**Researcher:** The target is a bacterial globin. Where does the 63-residue minibinder sit on it?

Target sequence: MVDLTEEQVYARVGEEGFARLVRAFYAQVPGDDILGPMYPPADLDGAEIRLRDFLVGRFGGPPRYVEQRGHPRLRMRHMPFAIDQRARDRWMVLMENALDEARLPHDVTALMREFLDGVATFMINRT

Starting binder: FYALYYESPPDADITEDLRAAASLGSPDLAEIFYKIQLKFARNDAERAAIERVYREFMEREAQ

Here is the predicted structure of the unmutated complex.
Amino acid sequence: MVDLTEEQVYARVGEEGFARLVRAFYAQVPGDDILGPMYPPADLDGAEIRLRDFLVGRFGGPPRYVEQRGHPRLRMRHMPFAIDQRARDRWMVLMENALDEARLPHDVTALMREFLDGVATFMINRT
Amino acid sequence: FYALYYESPPDADITEDLRAAASLGSPDLAEIFYKIQLKFARNDAERAAIERVYREFMEREAQ
């Protein structure tokens, strides 16, 4: 019996698994009344690539994100945006829908959900 | 994660997210950012800096 480790996620789901997840998430953003206005329309494709590459590197894949963009520095990189509890909660609603649509193995989904939920909470910068 | 596209300055403190999580007093968040920062560390000096910050937080929490 072998526990899933974060390093094994990339081997389990590949580039395609992360691409499915992130694409499913960003497909919902333009129509969302809370998150949609936060993204410049011209940058939605770029946002998708950056989130995909971050997750790939975080979960045992190639380190494209850090090689191209440096350390994630999530608090600093999100400081210009007003992220309150409502935005954080909506982000997780859309992410839960994306996790369901991506049809990843259950153990991967649980591990990623826990990670994403914690990061989303950390990003709140308005009360 | 909209702001992930902004460039990081070359002299940026690579431990700032871990320090922020530690300042909140949350062991769960500190562990999350410890793992993020360690995964993205590029050399032994960066790893040592991350390990030092995390160790100091965990020692404080044990008191």

**Modeller:** It covers hydrophobic side chains from several helices and the adjoining loops, bordered by charged residues. Every structure and binding outcome here is computed, not measured.

**Researcher:** What happens with Y to L at position 2, in the binder's opening loop, plus D to R at position 28, in helix 2?

**Modeller:** Predicted binding is much stronger, and both mutations are carried forward. Y2 lay against the target's Y39, P40 and F81, whereas L2 settles among L51, F54, L74, W91 and V119, keeping a backbone hydrogen bond to H78. D28 had no lasting partner, but R28 forms salt bridges with target E114 and D117. Hydrophobic burial and charge pairing may both contribute.

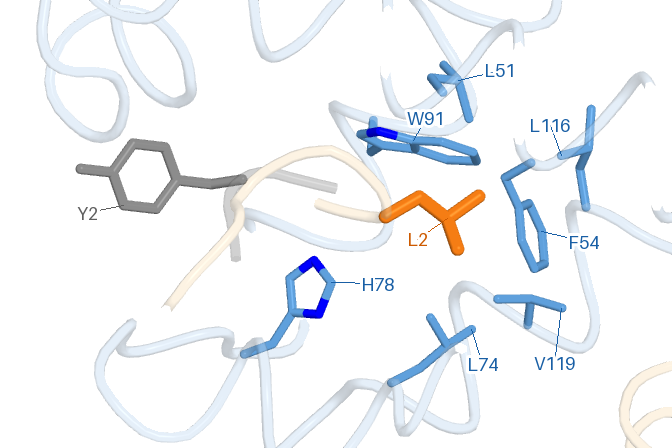
Y to L at position 2 near target L51, F54 and W91, with the old binder overlaid on the new pose (old side chain gray, new orange, target blue). These views use one predicted model apiece and draw its polar contacts as dashes; only those that persist from model to model count as bonds in the text.

**Researcher:** And F to Y at position 33, in helix 2?

**Modeller:** That is computed to be highly unfavorable. F33 touches the target's L74 and F122, and the mutant cannot be placed reliably. The added hydroxyl probably suits these nonpolar neighbors poorly.

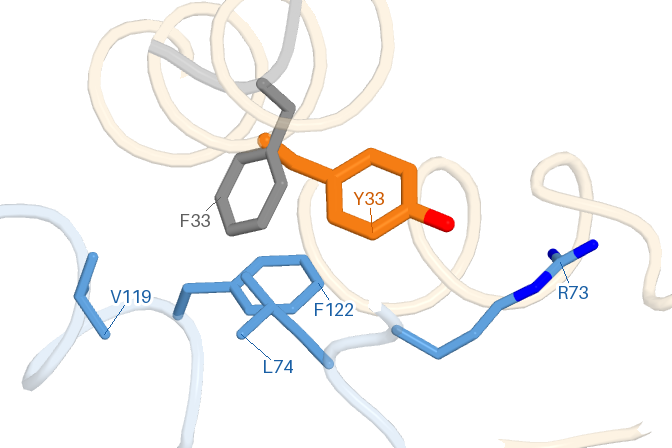
F to Y at position 33, near target L74 and F122.

**Researcher:** What about F to I at position 1 with K to E at position 39, in helix 2?

**Modeller:** Predicted affinity is lower. F1 contacts target I83, R88, W91, A120 and M123; isoleucine keeps only W91 of these, although it adds backbone hydrogen bonds, and binder L2 loses packing too. E39 brings a negative charge near target E7. Either mutation could be responsible.

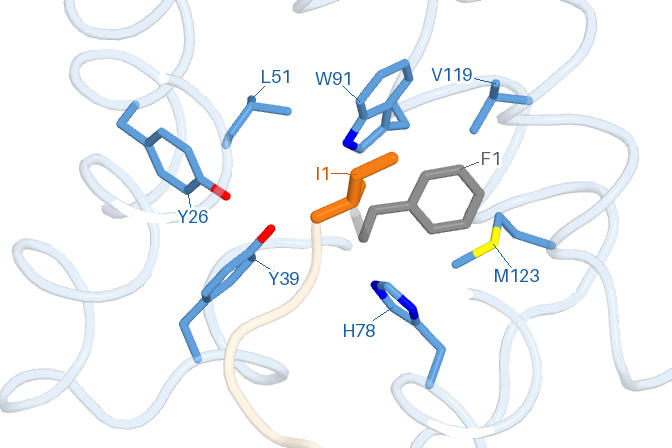
F to I at position 1, near target Y39, W91 and M123.

**Researcher:** Suppose K to E at position 39 comes with A to Q at position 20, in helix 1?

**Modeller:** The pair is predicted to impair binding severely, leaving no dependable pose. A20 rests on target F122, and K39 on target R58. Glutamine may be too large, or the reversed charge unwelcome; neither is isolated.

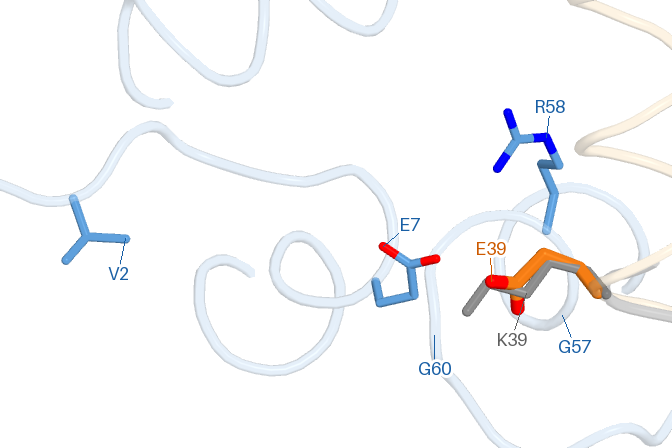
K to E at position 39, near target E7 and R58.

**Researcher:** How about P to D at position 9, in the opening loop, with K to W at position 35, in helix 2?

**Modeller:** Predicted binding is far weaker, and the placement uncertain. P9's backbone hydrogen-bonds to target R73, while K35 pairs with target E6. A looser loop, a lost salt bridge or both could explain it.

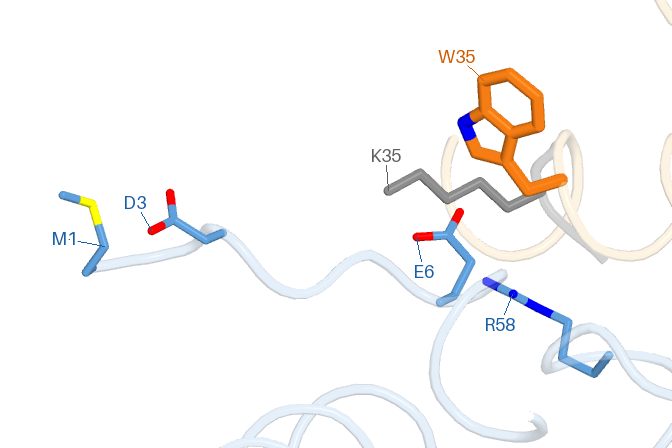
K to W at position 35, near target E6 and R58.

**Researcher:** What does I to F at position 36, in helix 2, do?

**Modeller:** It makes predicted affinity much lower. I36 fits against the target's F54 and F115. Another ring may crowd them, though there is no trustworthy pose to confirm that.

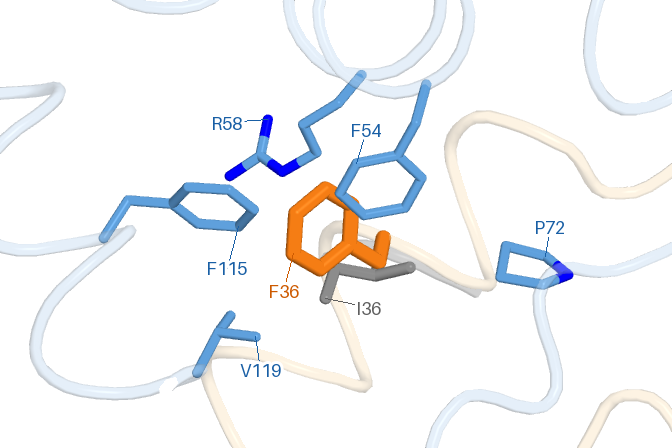
I to F at position 36, overlaid on the earlier pose near target F54 and F115.

**Researcher:** And D to N at position 11, in the opening loop, with F to Y at position 40, in helix 2?

**Modeller:** Together they are computed to be very unfavorable, with no convincing complex. D11 has no steady contact, whereas F40 nestles among target F54, G57, R58, Y65, V66 and P72. Burying a hydroxyl there could be costly, but the two effects cannot be separated.

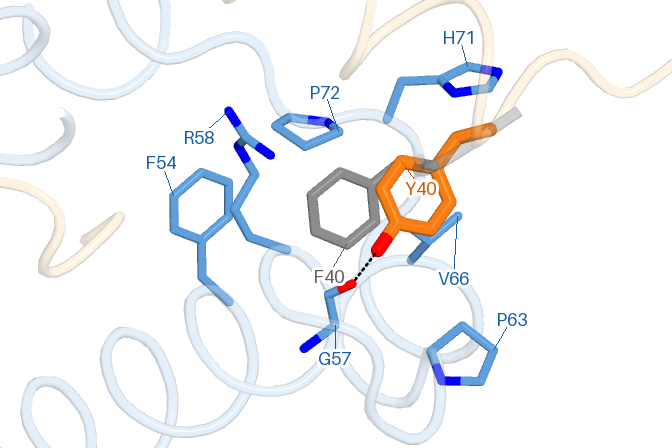
F to Y at position 40, near target F54, V66 and P72.

**Researcher:** What about S to P at position 8, in the opening loop?

**Modeller:** It is predicted to improve binding, and this mutant becomes the best design so far. Serine only grazed the target's R73, M76 and R77, while proline sits against them. Its ring adds nonpolar surface and may steady the loop.

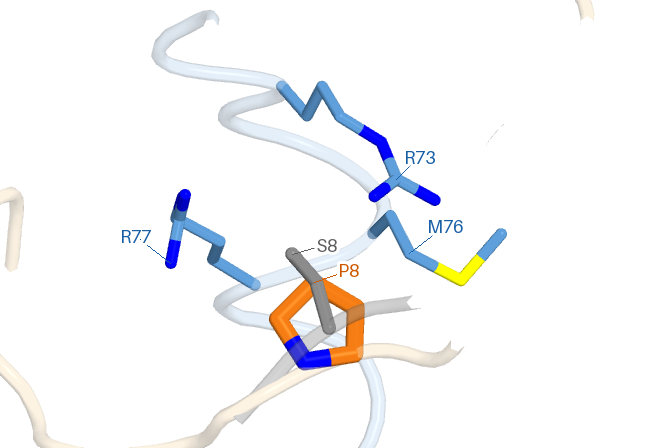
S to P at position 8, near target R73, M76 and R77.

**Researcher:** How does F to N at position 40 fare?

**Modeller:** Predicted binding is much weaker. Asparagine touches target V66 and H71 but gives up most of the ring's contacts, and binder R28 loses its salt bridge to target D117. A small polar group seems unable to fill this pocket.

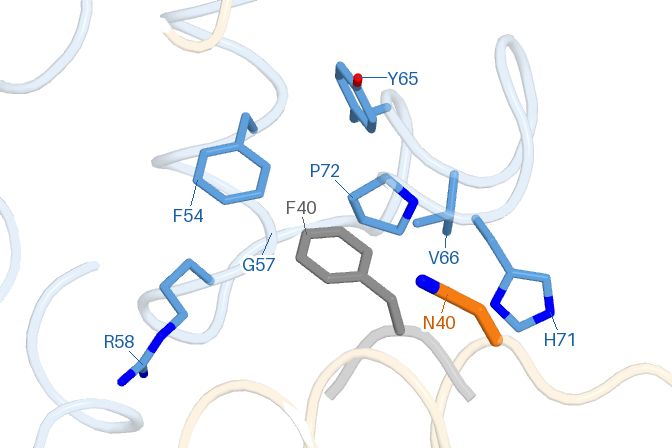
F to N at position 40, near target F54, V66 and H71.

**Researcher:** And F to H at position 40?

**Modeller:** Predicted affinity is far lower, and the binding mode is unresolved. Histidine is aromatic but smaller and more polar than phenylalanine, so a ring alone apparently does not satisfy the pocket.

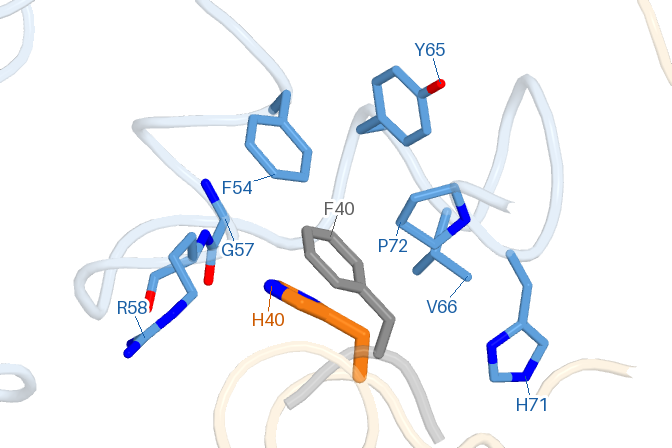
F to H at position 40, overlaid on the earlier pose near target F54, Y65 and P72.

**Researcher:** What of E to N at position 46, in helix 3?

**Modeller:** Predicted binding is about the same, so E46 stays. Both residues hydrogen-bond to target H71, and binder R42 takes over the packing against it. The negative charge seems dispensable.

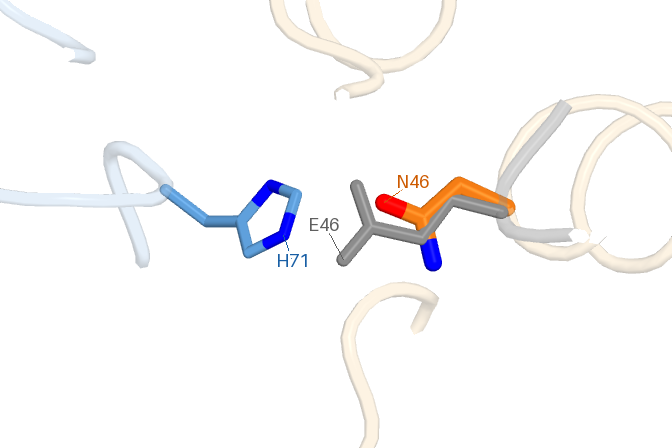
E to N at position 46, beside target H71.

**Researcher:** And Y to D at position 5, in the opening loop?

**Modeller:** That is computed to be neutral and is not kept. Like tyrosine, aspartate touches target R50. It adds salt bridges to target R50 and R69 but approaches target D43, so attraction and repulsion may cancel.

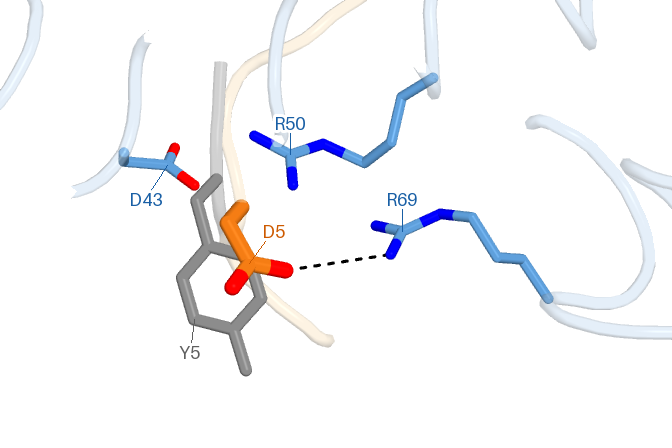
Y to D at position 5, near target D43, R50 and R69.

**Researcher:** What follows from R to Y at position 28?

**Modeller:** Weaker predicted binding. Tyrosine lies against target E114 and G118 and hydrogen-bonds to their backbone, but the salt bridges to E114 and D117 disappear. This acidic patch appears to prefer a positive partner.

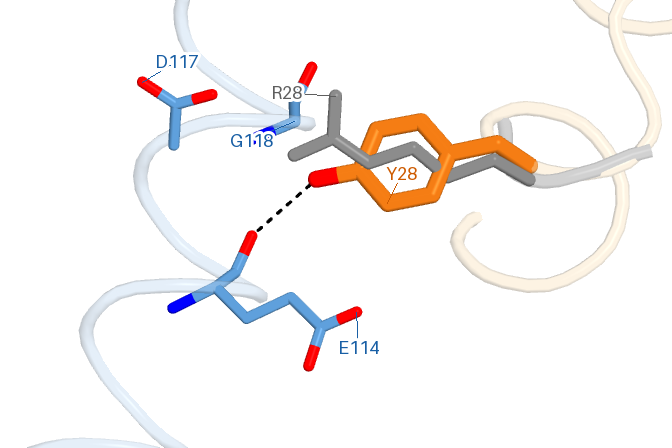
R to Y at position 28, near target E114, D117 and G118.

**Researcher:** How about A to T at position 3, in the opening loop?

**Modeller:** Predicted affinity is essentially unchanged, and alanine remains. Threonine preserves the contacts with target A47, L51 and R50 and adds a hydrogen bond to Y26. The contacts do not explain why that brings no gain.

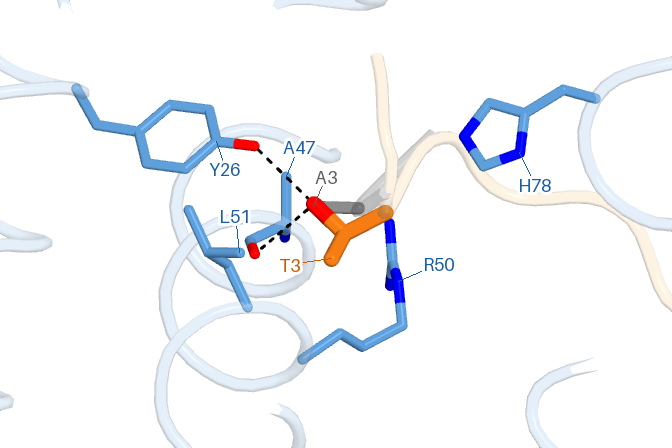
A to T at position 3, near target Y26, A47 and L51.

**Researcher:** And E to Y at position 16, in helix 1?

**Modeller:** This mutation is predicted to impair binding. Glutamate forms a salt bridge with target R73 and touches M76; tyrosine leans on R75 and M76. The added packing presumably fails to repay the lost charge pair.

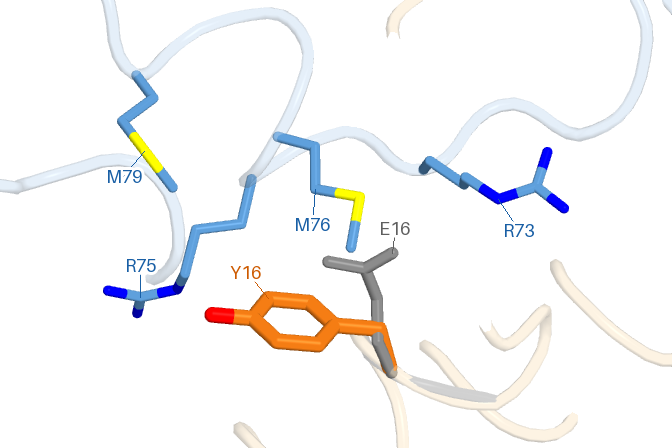
E to Y at position 16, near target R73, R75 and M76.

**Researcher:** What about A to K at position 3 together with F to Y at position 40?

**Modeller:** Predicted binding is far weaker, with no reliable placement. Lysine could crowd target A47 and L51 or repel R50. Both mutants carrying Y40 fare badly, which casts suspicion on its hydroxyl, but each includes another mutation.

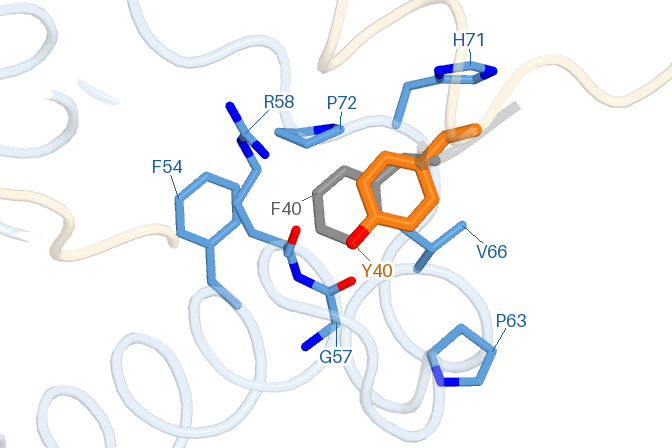
F to Y at position 40, near target G57, R58 and V66.

**Researcher:** And F to L at position 40?

**Modeller:** It is computed to be strongly unfavorable, and the pose is in doubt. Leucine is hydrophobic, but probably lacks the reach and flat face that let phenylalanine span target F54, Y65 and P72.

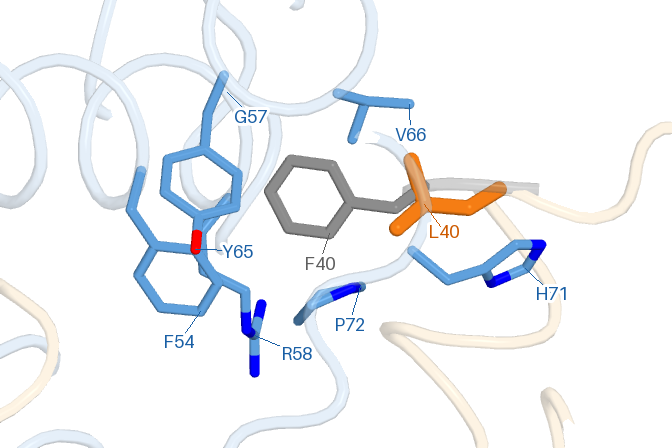
F to L at position 40, near target F54, Y65 and P72.

**Researcher:** What does I to K at position 36 do?

**Modeller:** Predicted affinity is sharply lower. No credible complex emerges, but lysine would put a charge where isoleucine meets target F54 and F115, a likely penalty.

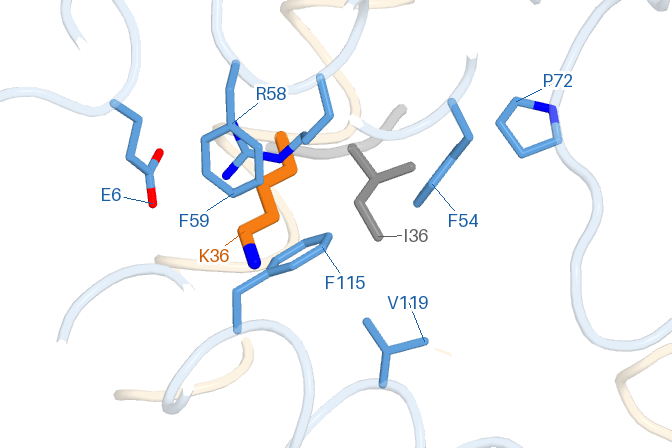
I to K at position 36, overlaid on the earlier pose near target F54 and F115.

**Researcher:** And F to M at position 33?

**Modeller:** That is computed to be favorable, and it is kept. Methionine retains the contacts with target L74 and F122, while binder F1 gains one with target A120 and binder Y6 with target M79. A flexible nonpolar chain may let the binder settle better, though the local contacts do not show why.

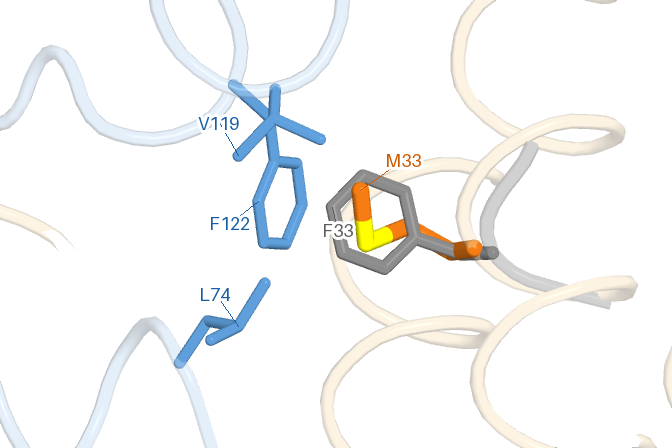
F to M at position 33, near target L74, V119 and F122.

**Researcher:** Which design is best overall?

**Modeller:** The one carrying L2, P8, R28 and M33, with a confidently modelled interface and much stronger predicted binding than the start.

Its sequence: FLALYYEPPPDADITEDLRAAASLGSPRLAEIMYKIQLKFARNDAERAAIERVYREFMEREAQ

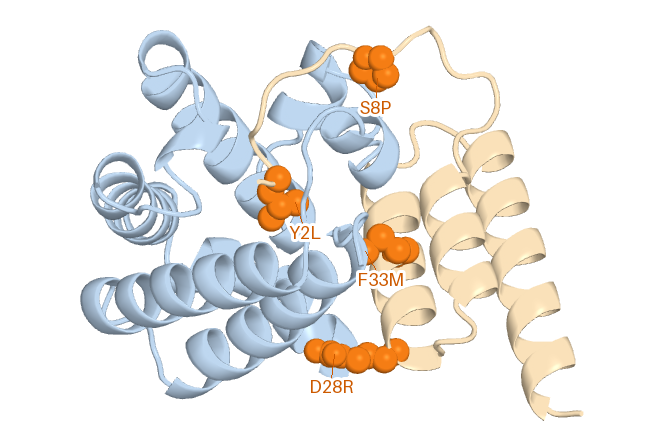
The final complex, with the target pale blue, the binder pale orange and side chains that differ from the start as orange spheres.

**Researcher:** So what does this target want from a binder?

**Modeller:** The predictions favor closely fitted nonpolar side chains along binder helix 2: methionine at 33, isoleucine at 36 and phenylalanine at 40. In the opening loop they favor proline at 8, with F1 and L2 reaching into the hydrophobic site, although the evidence for those two comes from paired mutations.

Around that core they favor complementary charges: binder R28 facing target E114 and D117, and binder E16 facing target R73. Binder positions 3, 5 and 46 tolerate some change.

They disfavor polar groups at 33, 36 or 40, a bulky ring at 36 and smaller side chains at 40. Less certainly, they argue against enlarging binder A20 or placing an acid at 39, beside target E7.